Scientist: The target is an Smr domain-containing protein from Verrucomicrobiota, or possibly one domain of it, and the binder is an antibody Fv.

Target sequence: MDQSDAHCPSCGIPIEQGAYDYCPKCDFPLRGLRLKGLLEVDVVHSGEDWDRARRKIEQAVDDAIYEGHSGVKIIHGYGSTSGRSVIGPRTVSLMRSLAERTDGRFATDRNNPGAHLIWYNR

Starting design: VH: EVQLVQSGAEVKKPGSSVKVSCKASGGSSIIVEYSWVRQAPGQGLEWMGGIRPLSGTANYAQKFQGRVTITADESTSTAYMELSSLRSEDTAVYYCARHLIGVGLQIIISWGQGTLVTVSS VL: NFMLTQPHSVSESPGKTVTISCTRSSGSISDLDIYWYQQRPGSAPTTVIYRDSPRPSGVPDRFSGSIDSSSNSASLTISGLKTEDEADYYCQSYDPSSKYTVFGGGTKLTVL

In silico complex, binder last:
Amino acid sequence: MDQSDAHCPSCGIPIEQGAYDYCPKCDFPLRGLRLKGLLEVDVVHSGEDWDRARRKIEQAVDDAIYEGHSGVKIIHGYGSTSGRSVIGPRTVSLMRSLAERTDGRFATDRNNPGAHLIWYNR
Amino acid sequence: EVQLVQSGAEVKKPGSSVKVSCKASGGSSIIVEYSWVRQAPGQGLEWMGGIRPLSGTANYAQKFQGRVTITADESTSTAYMELSSLRSEDTAVYYCARHLIGVGLQIIISWGQGTLVTVSS
Amino acid sequence: NFMLTQPHSVSESPGKTVTISCTRSSGSISDLDIYWYQQRPGSAPTTVIYRDSPRPSGVPDRFSGSIDSSSNSASLTISGLKTEDEADYYCQSYDPSSKYTVFGGGTKLTVL
């Protein structure tokens, strides 16, 4: 649980979320660095409505970009949770498209096949 | 803070071209779009087009398609806008801007100081 | 394809409240994120509202943004009006169909 687990890449001190344009210890420039952790959003428990899930995913991507997160993690469920639901496959397809549109890097979550990621911290 | 520093004012004759530069300074590693917005004397802001420096993909307002070329050099953190076949109505202040790009997100995080281009005989 | 329409000018006395509207010509304003910029004479614009209502750091809380679905418009409201607020104000959004940045026509605020 360490979304605020950001550290200065130059000197290693902890950096509180979004507080500084420059590291307070070593003056290393921090503006525009994605020092927050992943923004995690769950669409499997928001209902079966794809339009609602889609809007939630799109908003999460924008929030992650704007707020300086390293990426976004979307939990969409796997297998028995969804049964015949289209949320999982549509989420993955949408996330691939959004990653290309926003210059993010689409990735799987090796620890959770019911989640996928877009990274912005190259 | 990120600063955008543009090249200096220019006086041009009709039919010629102008190329304005915009250099980003102050460290930033976020992925952004550069865009160009002009403002004729006494007029509003008019978006001309933009470029995403990583992909090199440019997008142009229809009004300027065929006359404007927007480029970026990642190695020097510099964007360029070239406008050809200049007319007197192209007299304006030309601003560069940096955006965060998302799905619906289009926020300008930095503006350049502006470059006055005057087109006269 | 849509336009953003602003009143050409507004004026009000110091200490009072002014509201500048930004009306979407087609489609719902609720589908857009609306940004507001202040431009003083001879200067580049600066952001005063992003994503409809949040303010950037350093912008006074007397600047506020809102959305009104019934009039299909966004609004910038400046309370406690000061003479330094005299400027041009622009709304802006993104048109996903054309992939263009769309600016409103601008509103000149005069503080009398």

Where does the antibody sit?

Colleague: Mainly against a target helix carrying E58, V61, D62, D63, I65 and Y66, and the nearby stretch from L98 to D103. CDR-H3 lies along that helix, with backbone hydrogen bonds to D62, while VL Y50 meets Y66 and VL R51 forms a salt bridge with D63. Binder residues are marked VH or VL, unmarked ones are the target's, and numbering is sequential along each chain. Every structure and effect on binding here comes from computation, not experiment.

Scientist: With the starting design as the parent sequence, what does VH R52Y do?

Colleague: It is predicted to be harmful. This CDR-H2 arginine forms a salt bridge with D103 and a hydrogen bond to the backbone of R101. The tyrosine variant cannot be placed reliably, but losing the positive charge beside an aspartate is a plausible cause.

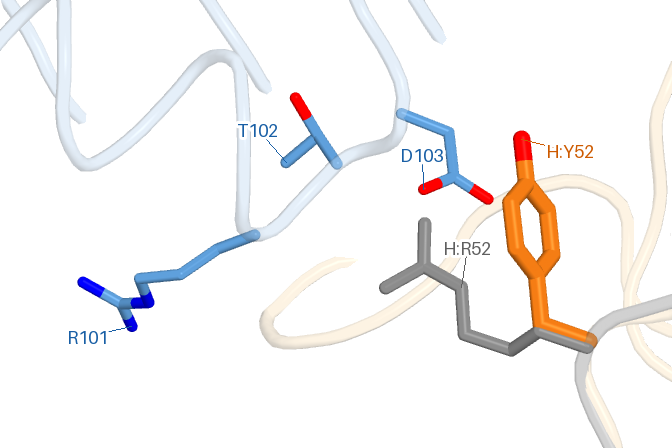
VH R52Y is overlaid on the parent's pose, with the old side chain gray, the new one orange, and target R101, T102 and D103 blue. Dashes in these pictures mark polar contacts in a single prediction; the text counts only contacts that most of the models share.

Scientist: And VH G102A, in CDR-H3?

Colleague: That variant is predicted to bind worse. The glycine only grazes D62, I65 and T102, and with alanine the binding geometry is uncertain. There may be little room for a methyl group, or the loop may need glycine's backbone freedom.

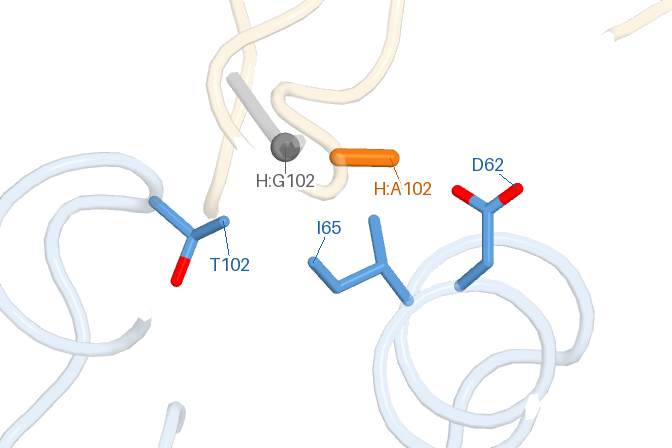
VH G102A is shown with target D62, I65 and T102.

Scientist: What about its neighbor, with VH V103L?

Colleague: The mutation is predicted to be damaging. Valine nestles against E58, V61 and L98 while its backbone hydrogen-bonds to D62. No dependable pose emerges with leucine, whose extra length may not fit there.

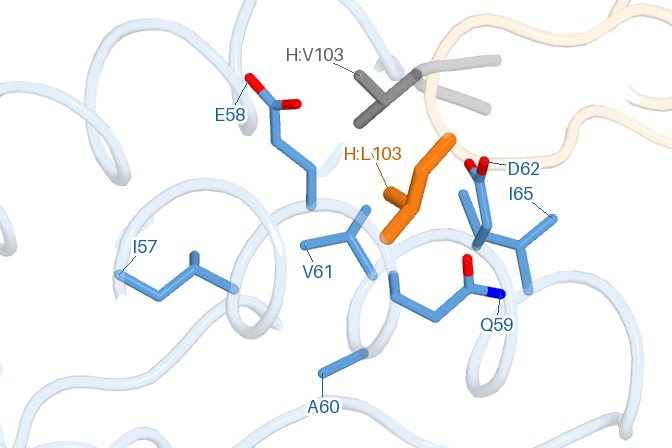
VH V103L is overlaid on the parent's pose near target E58, V61, D62 and I65.

Scientist: How does VH G102V fare?

Colleague: It is predicted to be harmful. Glycine's light contact with D62, I65 and T102 gives way to an unsettled arrangement. A branched side chain would face the same suspected limits on space or backbone shape as alanine.

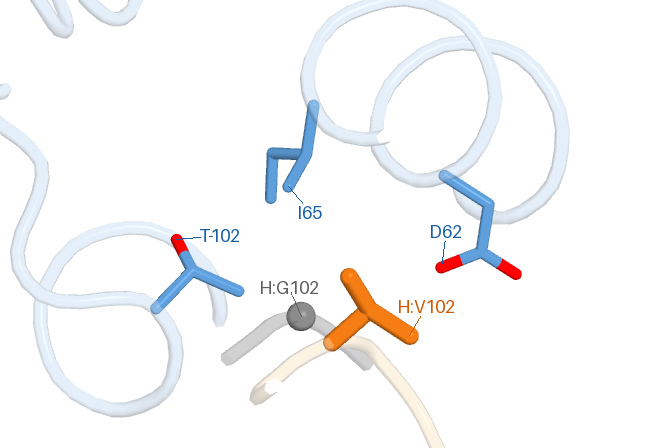
VH G102V appears beside target D62, I65 and T102.

Scientist: What happens with VH L100V, earlier in that loop?

Colleague: The variant is predicted to bind worse. Leucine rests on I65 and Y66, a hydrophobic patch on the helix. Valine may be too short to cover it, though its own contacts are uncertain.

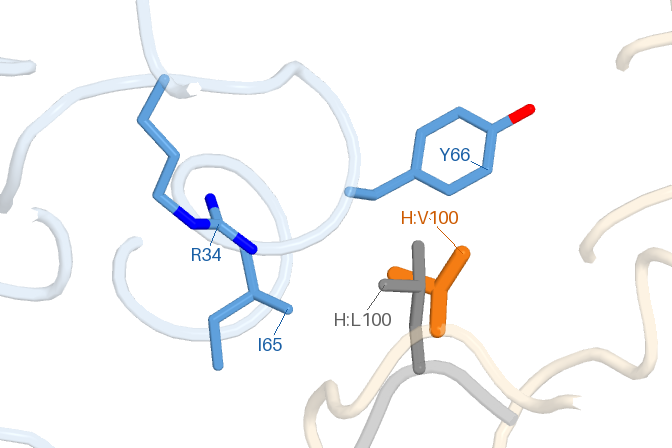
VH L100V is overlaid on the parent's pose beside target R34, I65 and Y66.

Scientist: And VH G104L, also in CDR-H3?

Colleague: It is predicted to bind far better, and this variant becomes the parent sequence. Leucine keeps the backbone hydrogen bond that glycine makes to D62, and neighboring VH V103 now presses against D62 too. The new side chain gains no steady target contact, so the contacts hardly explain so large a change. Replacing a flexible glycine may steady the loop in its bound shape.

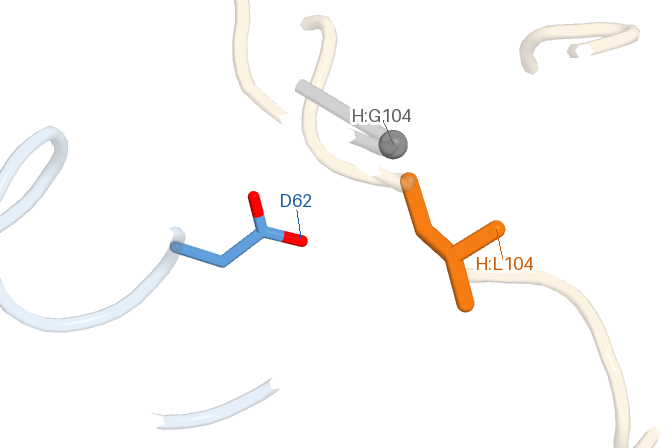
VH G104L is shown with target D62.

Scientist: On that new parent, what does VH L105I do?

Colleague: It is predicted to be severely damaging. This CDR-H3 leucine lies against D62, I65 and Y66, and its backbone hydrogen-bonds to D62. The isoleucine variant has no trustworthy placement. The two are equal in size, so shape is the likely issue: isoleucine branches closer to the backbone.

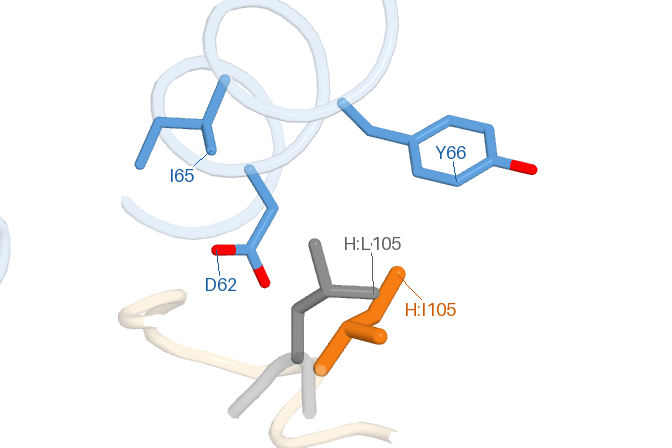
VH L105I appears with target D62, I65 and Y66.

Scientist: What about VH G102M?

Colleague: That one is predicted to bind far worse. Where glycine just brushes the target, methionine leaves the pose in doubt. Small, branched and long flexible side chains all lose here, which suggests the position needs glycine itself.

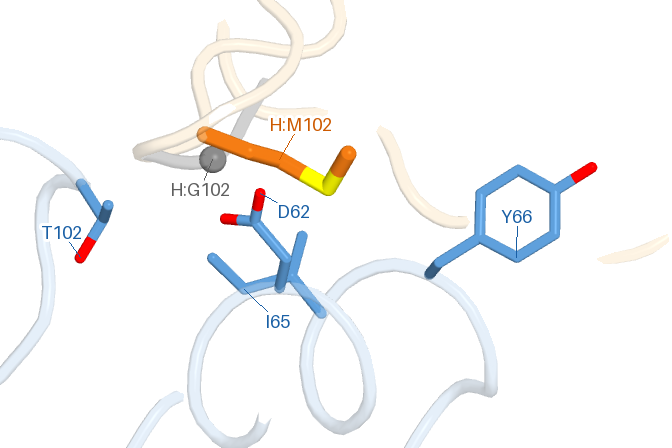
VH G102M is drawn among target D62, I65, Y66 and T102.

Scientist: Turning to CDR-L1, how does VL D33Y fare?

Colleague: It is predicted to be harmless, with no clear gain, so it is not carried forward. The aspartate sits close to the similarly charged D62, whereas tyrosine is neutral and hydrogen-bonds to Q59. That looks like a favorable exchange, and the contacts do not explain why it makes so little difference.

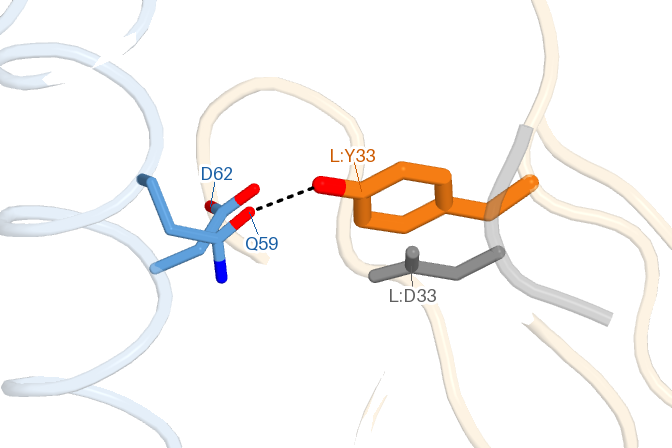
VL D33Y is shown with target Q59 and D62.

Scientist: Back in CDR-H3, what does VH L100Q do?

Colleague: It is predicted to be very harmful. Leucine's contact with I65 and Y66 gives way to an ill-defined complex. A polar amide is probably a poor substitute for hydrocarbon on that patch.

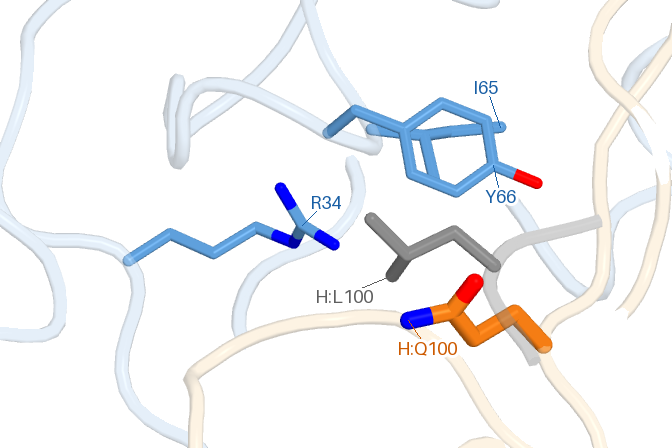
VH L100Q appears beside target R34, I65 and Y66.

Scientist: And VH V103L, now with VH G104L present?

Colleague: Here it is predicted to bind far worse. Leucine keeps the backbone hydrogen bond to D62 and still touches E58 and L98, but it loses valine's close packing with V61 and D62. The compact valine seems to fit the helix more snugly.

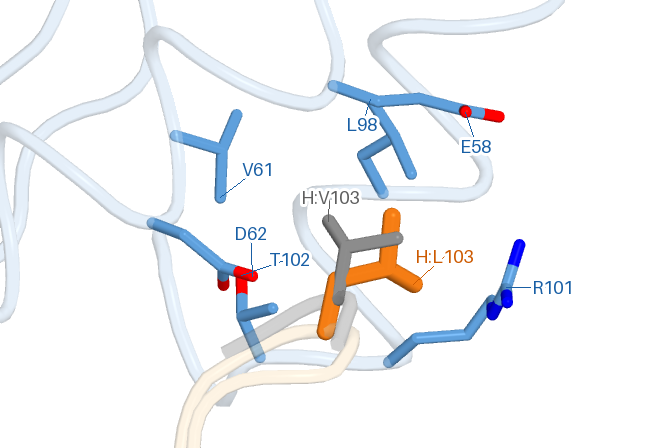
VH V103L is drawn with target E58, V61, D62 and L98.

Scientist: What happens with VH S55Y, in CDR-H2?

Colleague: The mutation is predicted to be strongly damaging. Serine scarcely reaches D103, while tyrosine leans on it and hydrogen-bonds to its backbone. Those added contacts do not account for the loss. Accommodating the large ring may carry a cost elsewhere.

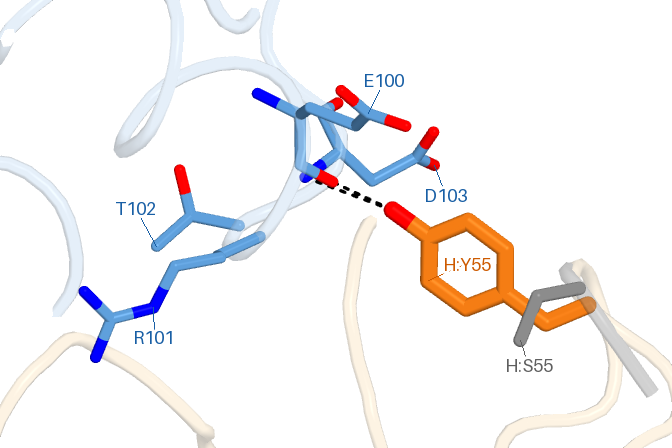
VH S55Y is shown near target E100 to D103, with the parent overlaid on the variant's pose.

Scientist: How about VH L100F?

Colleague: It is predicted to bind worse. Phenylalanine contacts I65 and Y66 just as leucine does, so the partners alone give no explanation. Perhaps a flat, rigid ring matches this surface less well.

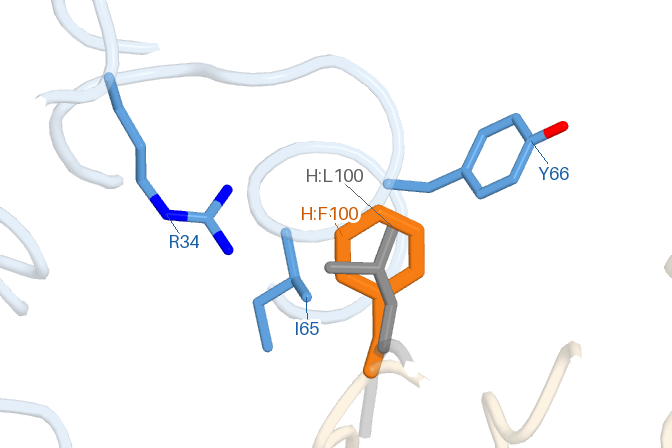
VH L100F appears with target R34, I65 and Y66.

Scientist: What does VH L54E do in CDR-H2?

Colleague: It is predicted to be harmful. Leucine lies against R122, but glutamate holds no lasting target contact, despite being opposite in charge to that arginine. The pose shifts, with VH E1 forming a backbone-to-backbone hydrogen bond with G18 and VH I31 meeting T102. These apparently fail to make up for the lost packing.

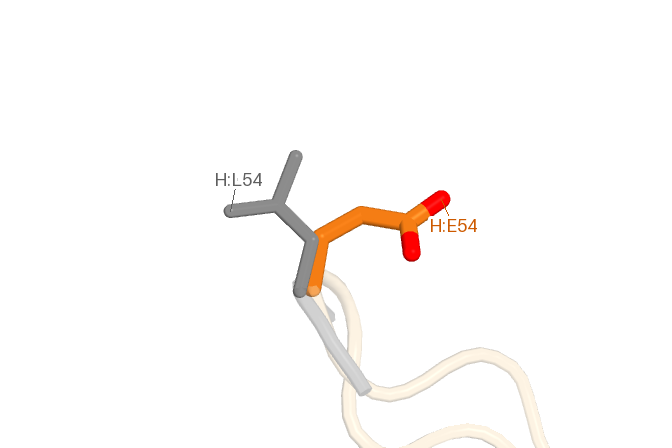
VH L54E is shown with the parent overlaid on the variant's pose and no target residue close enough to draw.

Scientist: And VH G27S, in CDR-H1?

Colleague: It is predicted to be tolerated, about level with the parent sequence, which stays as it is. Glycine only skims G18, while serine hydrogen-bonds to that residue's backbone and touches A19. A bond to this target loop may do little more than replace one with water.

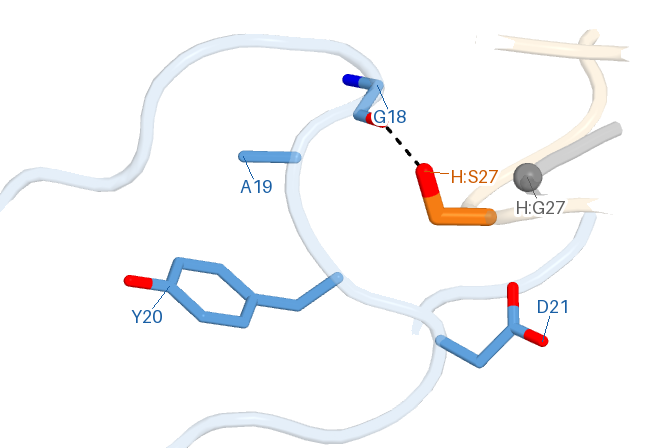
VH G27S is drawn beside target G18, A19, Y20 and D21.

Scientist: What about VH Q106N, in CDR-H3?

Colleague: It is predicted to be helpful, and it joins VH G104L in the parent sequence. Neither glutamine nor asparagine keeps a steady hold on the target, so direct contacts do not explain the gain. The shorter amide might suit the loop's own structure better.

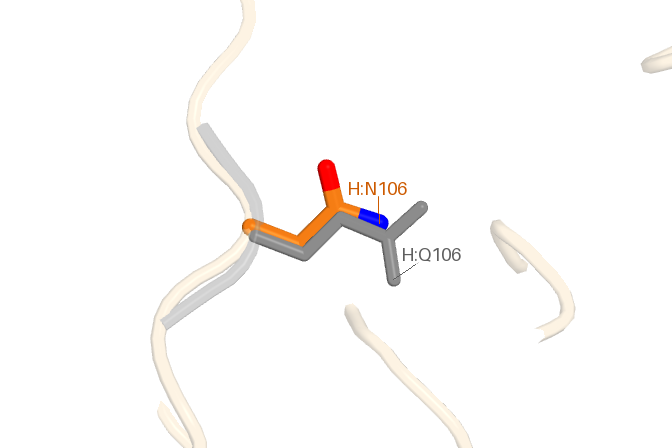
VH Q106N is shown with no target residue close enough to draw.

Scientist: Which design comes out best overall?

Colleague: The one carrying VH G104L + VH Q106N, which is predicted to bind far better than the start and has a confidently modelled interface.

Its sequence is: VH: EVQLVQSGAEVKKPGSSVKVSCKASGGSSIIVEYSWVRQAPGQGLEWMGGIRPLSGTANYAQKFQGRVTITADESTSTAYMELSSLRSEDTAVYYCARHLIGVLLNIIISWGQGTLVTVSS VL: NFMLTQPHSVSESPGKTVTISCTRSSGSISDLDIYWYQQRPGSAPTTVIYRDSPRPSGVPDRFSGSIDSSSNSASLTISGLKTEDEADYYCQSYDPSSKYTVFGGGTKLTVL

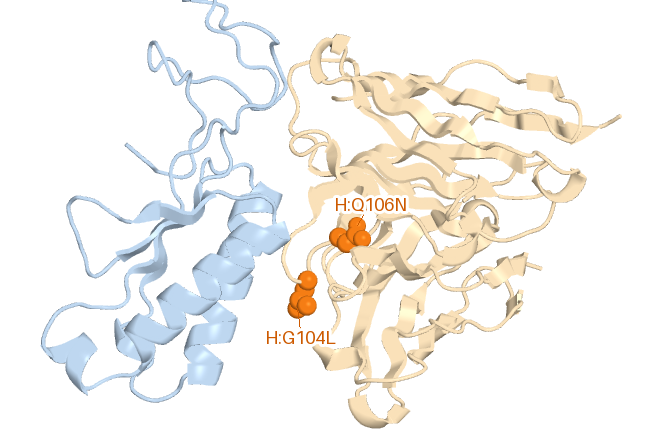
The whole final complex has the target in pale blue, the binder in pale orange, and side chains that differ from the start as orange spheres.

Scientist: So what does this target want from a binder?

Colleague: The predictions favor a CDR-H3 that holds D62 through the backbone of VH V103, VH L104 and VH L105, surrounded by closely fitted hydrophobic side chains. That means compact valine at VH 103 against E58, V61 and L98, leucine at VH 105 against I65 and Y66, and leucine at VH 100 against Y66, which VH I107 and VL Y50 also touch. They also favor glycine at VH 102, leucine at VH 104 and asparagine at VH 106, possibly for the loop's shape.

Around that core, they favor arginine at VH 52 opposite D103 and leucine at VH 54 against R122. The salt bridge from VL R51 to D63 persists, though no variant tests it. VH 27 and VL 33 accept the substitutions tried without clear benefit.

The predictions argue against adding a side chain at VH 102, tyrosine at VH 52 or VH 55, glutamate at VH 54, and a shorter, polar or aromatic residue at VH 100. Even conservative swaps at VH 103 and VH 105 are disfavored, so along this helix the shape of a side chain appears to matter as well as its hydrophobicity.